Nanobody variants against a TfoX C-terminal domain-containing protein

The target was a TfoX C-terminal domain-containing protein from Planctomycetota.

Target sequence: MLTWACVGESSMSSKIRMLRNIGPLSSRWLRDAGLIFVDQLRSLGPVAVYQLLQSKGYPVSRNLLWALAAGLQDRDWRELTLDEKSQLEKQLLE

Starting nanobody, numbered sequentially along the chain: QVQLQESGGGLVQAGGSLRLSCAVSGSIFSTLDMDWYRQAPGKQRELVASLLSSGIAFYADSVKGRFTITRDNAKNTVYLQMNSLKPEDTAVYYCHADEYYGDPYKPGYEYWGQGTQVTVSS

In silico complex, binder last:
């Protein structure tokens, strides 16, 4: 169960809509899936969130997975290395 | 055109109360996610309270139990009731809205008010 009650004091200052790499459309899909705050994204992890959106039928691509993972690290998604992308892909196969 | 207008700020003694209002025009108010942010001098703007269109409210830990966000759909107005005010609550308070259309493939839009000053004296 996703709950907003898991938000820490510093994390409550951030909505996913404001997260680096996340555009208005992706933030809309996340909001419609019940994900509003960065702490929810951090708690689930980028792979589980990507799979959630995929399971709901949104037309997500791997670029969204990179955007989520990099955004949580305050990095540009285009800066993810091949090794980092491979690690995320491995988690998807579980 | 969506417009947000805050009111109700001012000077208040520590321990006192204020109620901020944010009047909304130009949108279907009941479909908006409404937020209050604040920004103190030299600090980053921070989310204080959020009220989703579903009616679920969220609060920053620093204001939980003291602040309450509500809305009145008949008046197209969101409120922030601020009780037990502390000097640390001194800031410009901003109303913010996220508007989402029924088409899930269209982006949402956001709107900001101009801000209202709240000053809490010791």
């Amino acid at each position: 169960m996703l709950t907003w009650a898991c938000v820490g004091e510093s994390s409550m200052s951030s909505k996913i809509r404001m997260l680096r790499n996340i555009g208005p459309l992706s933030s809309r899909w996340l909001r419609d899936a019940g994900l509003i705050f960065v702490d929810q994204l951090r708690s689930l992890g980028p792979v589980a969130v990507y799979q959630l959106l995929q399971s709901k039928g949104y037309p997500v691509s791997r670029n969204l997975l990179w955007a989520l993972a990099a955004g949580l690290q305050d990095r540009d998604w285009r800066e993810l290395t091949l090794d980092e992308k491979s690690q995320l892909e491995k988690q998807l196969l579980e | 055109q969506v417009q947000l207008q805050e009111s109700g700020g001012g000077l208040v003694q520590a321990g006192g109360s204020l109620r901020l209002s944010c009047a909304v025009s130009g949108s279907i108010f009941s479909t908006l996610d409404m937020d209050w942010y604040r920004q103190a001098p030299g600090k980053q703007r921070e989310l204080v309270a959020s009220l989703l269109s579903s009616g679920i409210a969220f609060y920053a830990d620093s204001v939980k139990g003291r602040f309450t966000i509500t809305r009145d759909n008949a008046k197209n107005t969101v409120y922030l009731q601020m009780n037990s005010l502390k000097p640390e609550d001194t800031a410009v308070y901003y109303c913010h809205a996220d508007e989402y259309y029924g088409d899930p493939y269209k982006p949402g839009y956001e709107y900001w008010g101009q801000g209202t000053q709240v000053t809490v004296s010791s």

Every structure and every effect on binding described here came from computation, and none was measured.

With D98E applied in the nanobody's CDR3, binding to the target was predicted to be reduced, and the starting design remained the running best. Glutamate keeps the negative charge but carries it one methylene farther out. Neither design could be placed on the target with confidence, so contacts could not explain the difference.

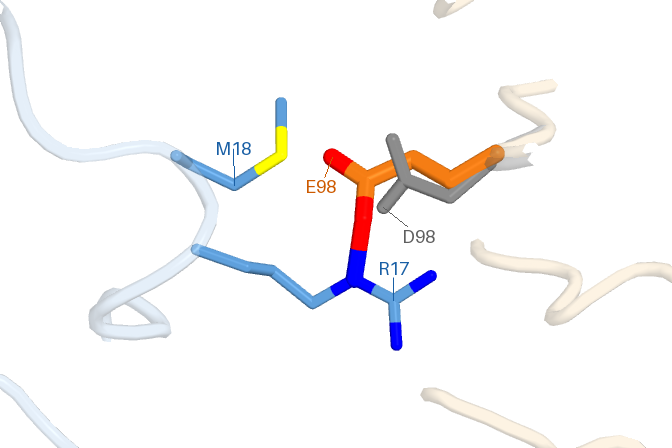
D98E near target R17 and M18, with the old binder laid onto the new pose, the old side chain in gray, the new one in orange and target residues in blue. The close-ups each come from a single predicted structure, whose polar contacts are dashed; the text goes by what most predictions agree on, which may be fewer bonds.

F58A, when placed in CDR2, shifted predicted binding favorably, and this mutant became the running best. The nanobody now took up a defined position, with A58 resting against M12 and F37 in the target's loops. The phenylalanine ring may have been too bulky to fit beside these hydrophobic side chains, where a methyl group could.

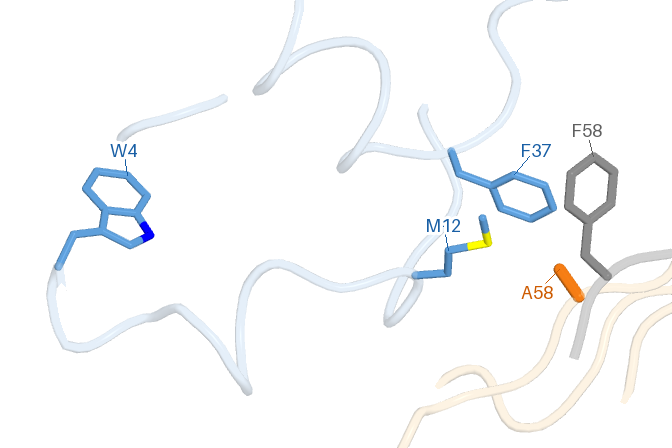
F58A with target W4, M12 and F37.

Relative to the running best, G102K in CDR3 seemed to leave modelled complex formation essentially unaffected, and it was not kept. Glycine and lysine alike only grazed target R28. That so large a change in size and charge mattered so little suggested that the side chain pointed away from the interface.

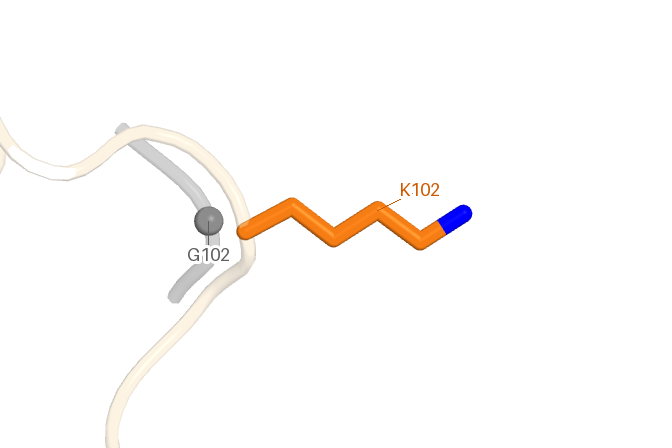
G102K, with the old binder laid onto the new pose and no target residue near enough to draw.

With Y101P and G108P applied together in CDR3, predicted binding was greatly enhanced, and both were carried forward. Position 101 kept its backbone hydrogen bond to target R28, while P108 packed against target R17, which glycine had only brushed. The nanobody also shifted. Its framework residue L47 gained a backbone-to-backbone hydrogen bond with target S13 and contact with target K15, and its Y105 met target L25. In exchange, binder D98 stopped packing against R17, and binder D103 and P104 lost backbone hydrogen bonds to target R28 and W29, respectively. Proline restricts the backbone and may have held the loop in a suitable shape, but this mutant could not separate the two mutations.

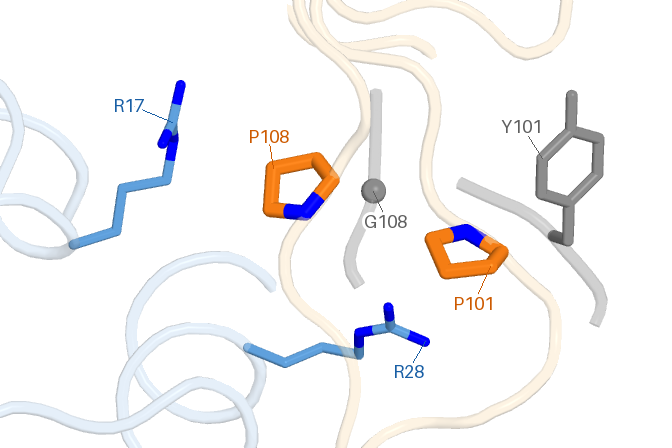
G108P and Y101P with target R17 and R28, the old binder laid onto the new pose.

S50L, placed in CDR2 of the running best, shifted predicted binding very unfavorably and was set aside. Serine had lain against target F37, whereas leucine met target I36, and binder L47 lost its main-chain pairing with target S13. Although leucine suits hydrophobic neighbors chemically, its bulk may have disturbed the adjacent framework contact.

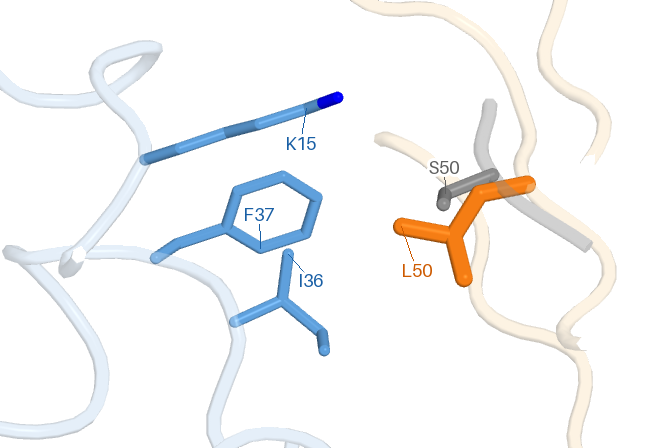
S50L with target K15, I36 and F37.

Relative to the running best, S50W seemed to disfavor complex formation in the model, so serine stayed. Tryptophan reached target R31 and I36 in place of F37. Both replacements suggested that a small residue fitted best here, although the penalty did not simply follow size, since tryptophan cost less than leucine.

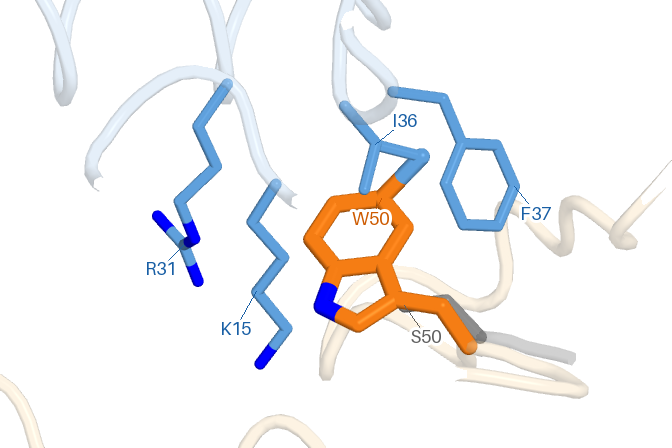
S50W with target K15, R31, I36 and F37.

With Y105D applied in CDR3, binding was predicted to be enhanced, and the mutation joined the running best. Tyrosine had packed against target L25, while aspartate only skimmed that residue and its neighbor P24. Binder D103, however, recovered its backbone hydrogen bond to target R28. A smaller, acidic residue may have let the loop settle beside this arginine-bearing helix, outweighing the lost packing.

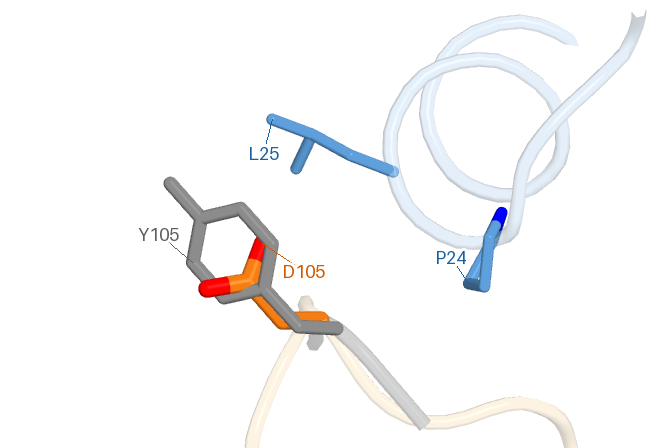
Y105D with target P24 and L25.

S53L, when introduced into CDR2, moved computed binding in an unfavorable direction and was dropped. The serine had formed a hydrogen bond with target R31, and leucine made only glancing contact there. A hydrocarbon side chain cannot accept a hydrogen bond from arginine, which probably accounted for the loss.

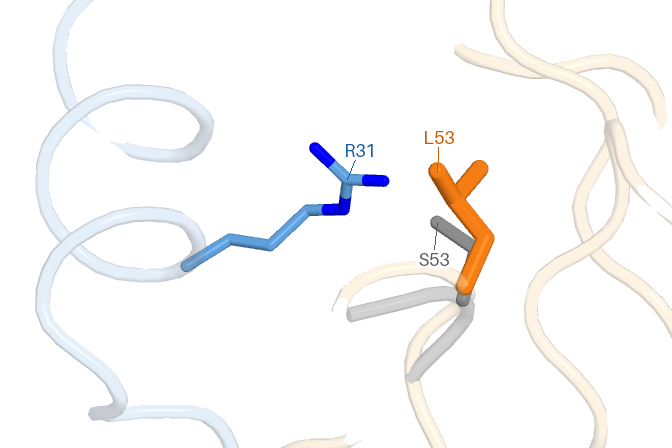
S53L with target R31.

Compared with the running best, Y100E in CDR3 was predicted to disfavor complex formation strongly, and it was not kept. Tyrosine had lain against target R28 and R31, and the mutant could no longer be positioned reliably. An acid might seem a natural partner for two arginines, but their long chains and flat guanidinium groups also pack well against aromatic rings. That broad surface apparently mattered more here than added charge.

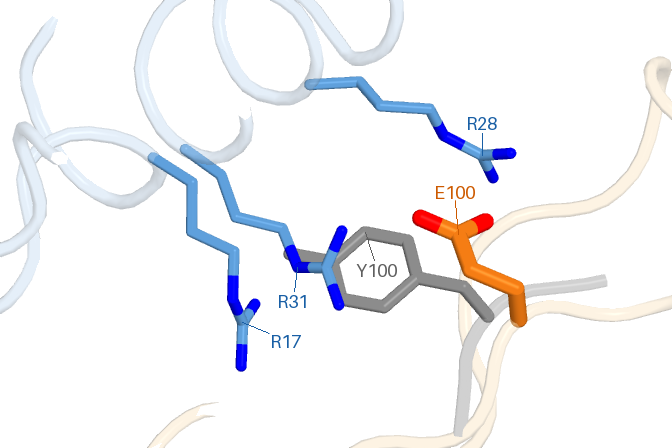
Y100E with target R17, R28 and R31, the mutant laid onto the earlier design's pose.

With D33Q in CDR1 and D103S in CDR3, predicted binding was greatly reduced, and the pair was discarded. D33 had formed a salt bridge with target R31, and D103 a backbone hydrogen bond to target R28. The mutant had no dependable binding geometry. Removing two negative charges facing a basic helix was a plausible cause, though neither mutation could be blamed individually.

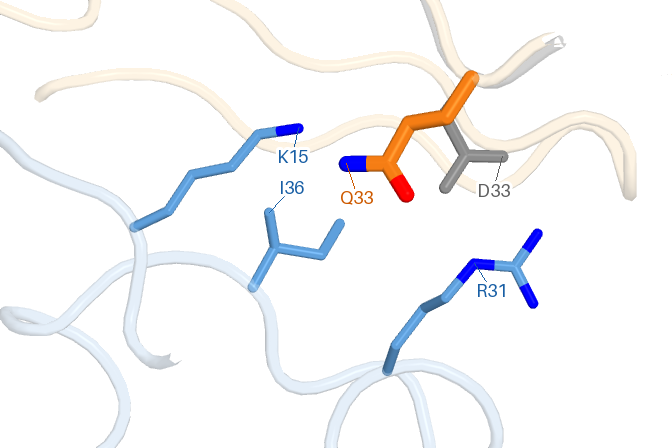
D33Q with target K15, R31 and I36, the mutant laid onto the earlier design's pose.

L52W in CDR2 and K106L in CDR3, placed together in the running best, shifted predicted binding sharply for the worse and were not retained. L52 had rested on target R31 and I36, whereas tryptophan left R31 and covered target G34, I36 and F37. At position 106, a backbone hydrogen bond to target R28 gave way to a faint contact with target P24. The nanobody moved, its L47 losing a hydrogen bond to target S13 and contact with S14, and its S50 losing contact with target I36. Either mutation could have driven this rearrangement.

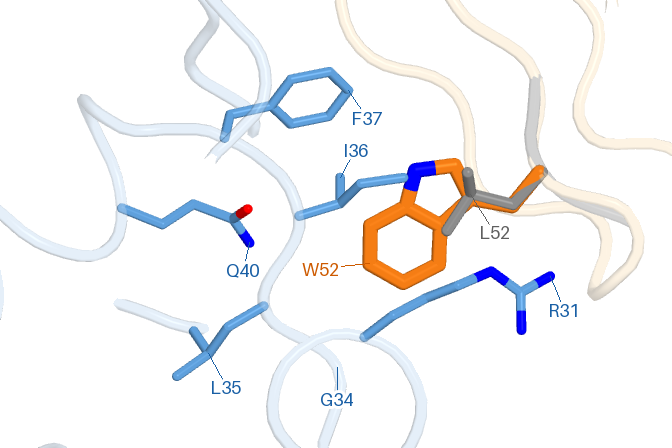
L52W with target R31, G34, L35, I36, F37 and Q40, the old binder laid onto the new pose.

Relative to the running best, E110D in CDR3 seemed to disfavor modelled complex formation heavily, so glutamate stayed. E110 had both packed against target R17 and formed a salt bridge with it, but aspartate scarcely reached R17 or the adjacent M18. As the pose changed, binder L47 lost its hydrogen bonds to target S13 and its packing against K15. New contacts from binder L47 and A58 to target M12, and from binder S50 to target F37, did not compensate. Since the charge was unchanged, the position probably depended on glutamate's extra reach.

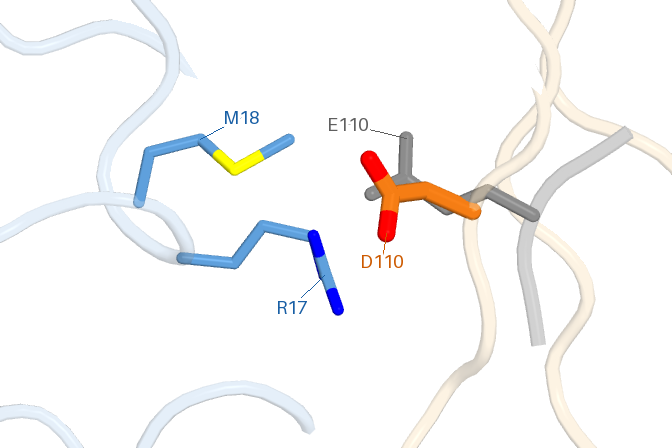
E110D with target R17 and M18.

With P104D applied in CDR3, binding was expected to be reduced, and the running best was unchanged. Proline had made only marginal contact with target P24, L25 and R28. Aspartate packed more closely against L25 and R28, yet binder L47 lost a backbone hydrogen bond to target S13. The proline may have contributed more by shaping the loop than by touching the target.

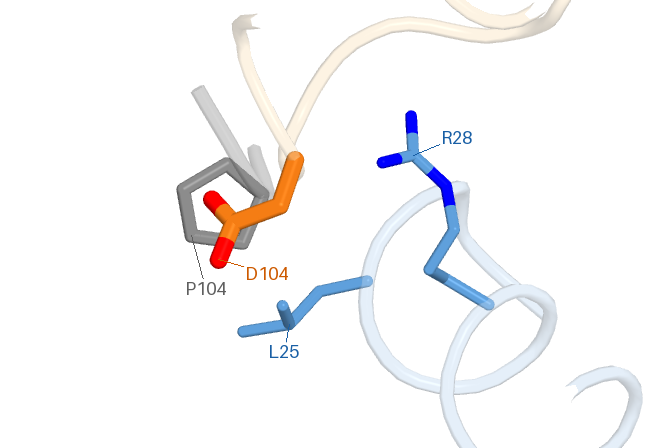
P104D with target L25 and R28.

P108G, which returned the starting residue to this position, shifted predicted binding very unfavorably, and proline was retained. Glycine replaced packing against target R17 with a backbone hydrogen bond to it, and the nanobody moved. Binder D35, L47 and S50 gained packing against target K15, M12 and F37, respectively, but L47 lost its hydrogen bonds to target S13 and its contact with K15. Because P101 was still present, this reversal showed that P108 mattered in its own right, perhaps by stiffening CDR3.

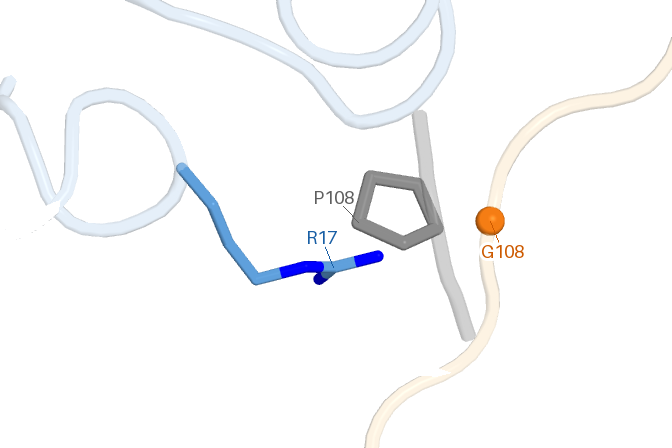
P108G with target R17, the old binder laid onto the new pose.

Against the running best, L52E combined with P104D was predicted to disfavor complex formation strongly, and neither was kept. L52 had packed against target R31 and I36, and P104 had lightly touched the target around L25, but the mutant gave no trustworthy placement for comparison. P104D alone had cost less, so L52E probably added to the damage, perhaps by putting a charge against the hydrophobic I36.

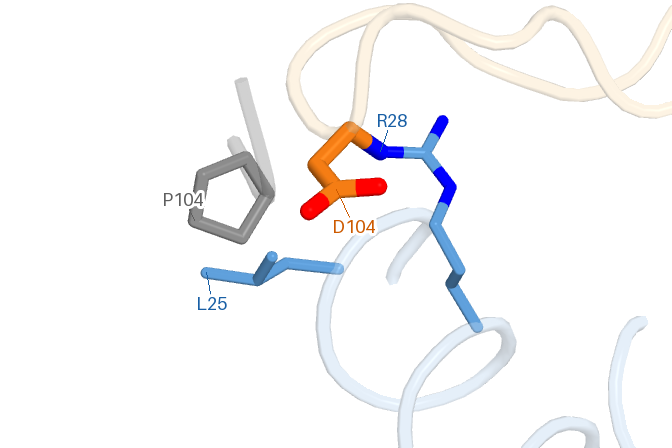
P104D in the double mutant, with target L25 and R28.

With P108W applied, computed binding was greatly reduced, and proline again stayed. Tryptophan still packed against target R17, but binder L47 lost its main-chain pairing with target S13 and its contact with S14, and binder D103 lost its hydrogen bond to target R28. With both glycine and tryptophan faring poorly, the position seemed to call for proline's compact, constrained ring, and contact with R17 was not enough.

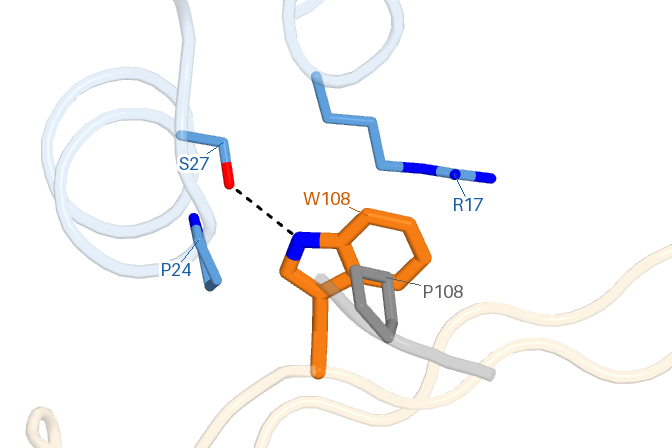
P108W with target R17, P24 and S27.

L52F and D105I, when placed in the running best, shifted predicted binding far in the unfavorable direction and were left out. Phenylalanine kept contact with target I36 but exchanged R31 for G34, while isoleucine packed against target L25. Binder S50 lost contact with target I36, and binder D103 lost its hydrogen bond to target R28. That bond had also been absent with tyrosine at 105 just before Y105D, hinting that packing against L25 competed with it, but the two mutations' effects were not separated.

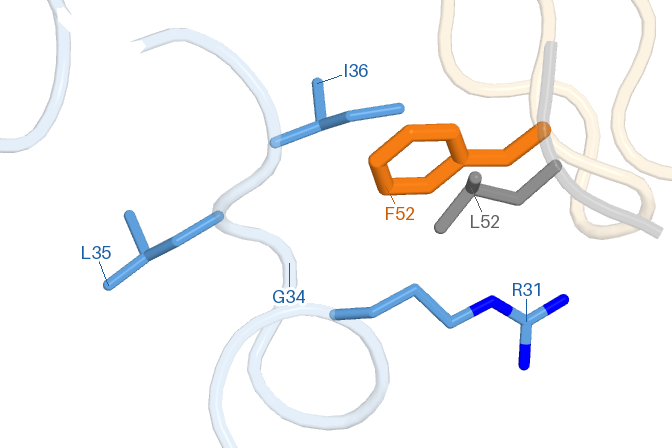
L52F with target R31, G34, L35 and I36.

The best design overall carried F58A, Y101P, Y105D and G108P. It ranked far above the start in predicted binding, and its interface was modelled with moderate confidence.

Final nanobody: QVQLQESGGGLVQAGGSLRLSCAVSGSIFSTLDMDWYRQAPGKQRELVASLLSSGIAAYADSVKGRFTITRDNAKNTVYLQMNSLKPEDTAVYYCHADEYPGDPDKPPYEYWGQGTQVTVSS

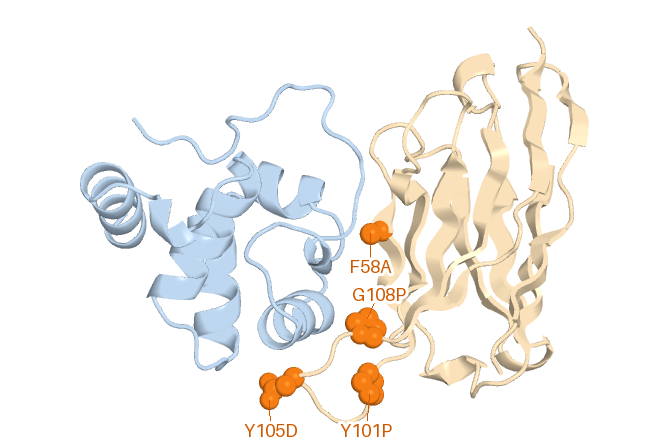
The whole final complex, with the target in pale blue, the binder in pale orange and the side chains that differ from the start as orange spheres.

The predictions favored a binder that met the target's basic residues with well-placed acids. Binder D33 formed a salt bridge with target R31, D35 with target K15, D98 with target K15 and R17, and E110 with target R17. Length mattered as well as charge, with glutamate preferred at 110 and aspartate at 98, although the latter was tested only in the poorly defined starting complex. Against target R28 and R31, the models favored an aromatic ring at binder position 100 and a small hydrogen-bonding side chain at 53, alongside backbone hydrogen bonds to R28 from positions 101, 103 and 106.

The hydrophobic patch at target I36 and F37 was best matched by modest side chains on the binder: serine at 50, alanine at 58 and probably leucine at 52, which was varied only in double mutants. In CDR3, the predictions favored proline at 108 and 104 and aspartate over tyrosine at 105. Position 102 tolerated lysine, and the separate value of P101 remained unknown. In the framework, L47 paired with the backbone of target S13, a contact that several poorer mutants lost or weakened. The changes to avoid, by these predictions, were adding bulk to CDR2, shortening or removing the salt-bridging acids, trading Y100 for a charge, and replacing the prolines at 104 and 108.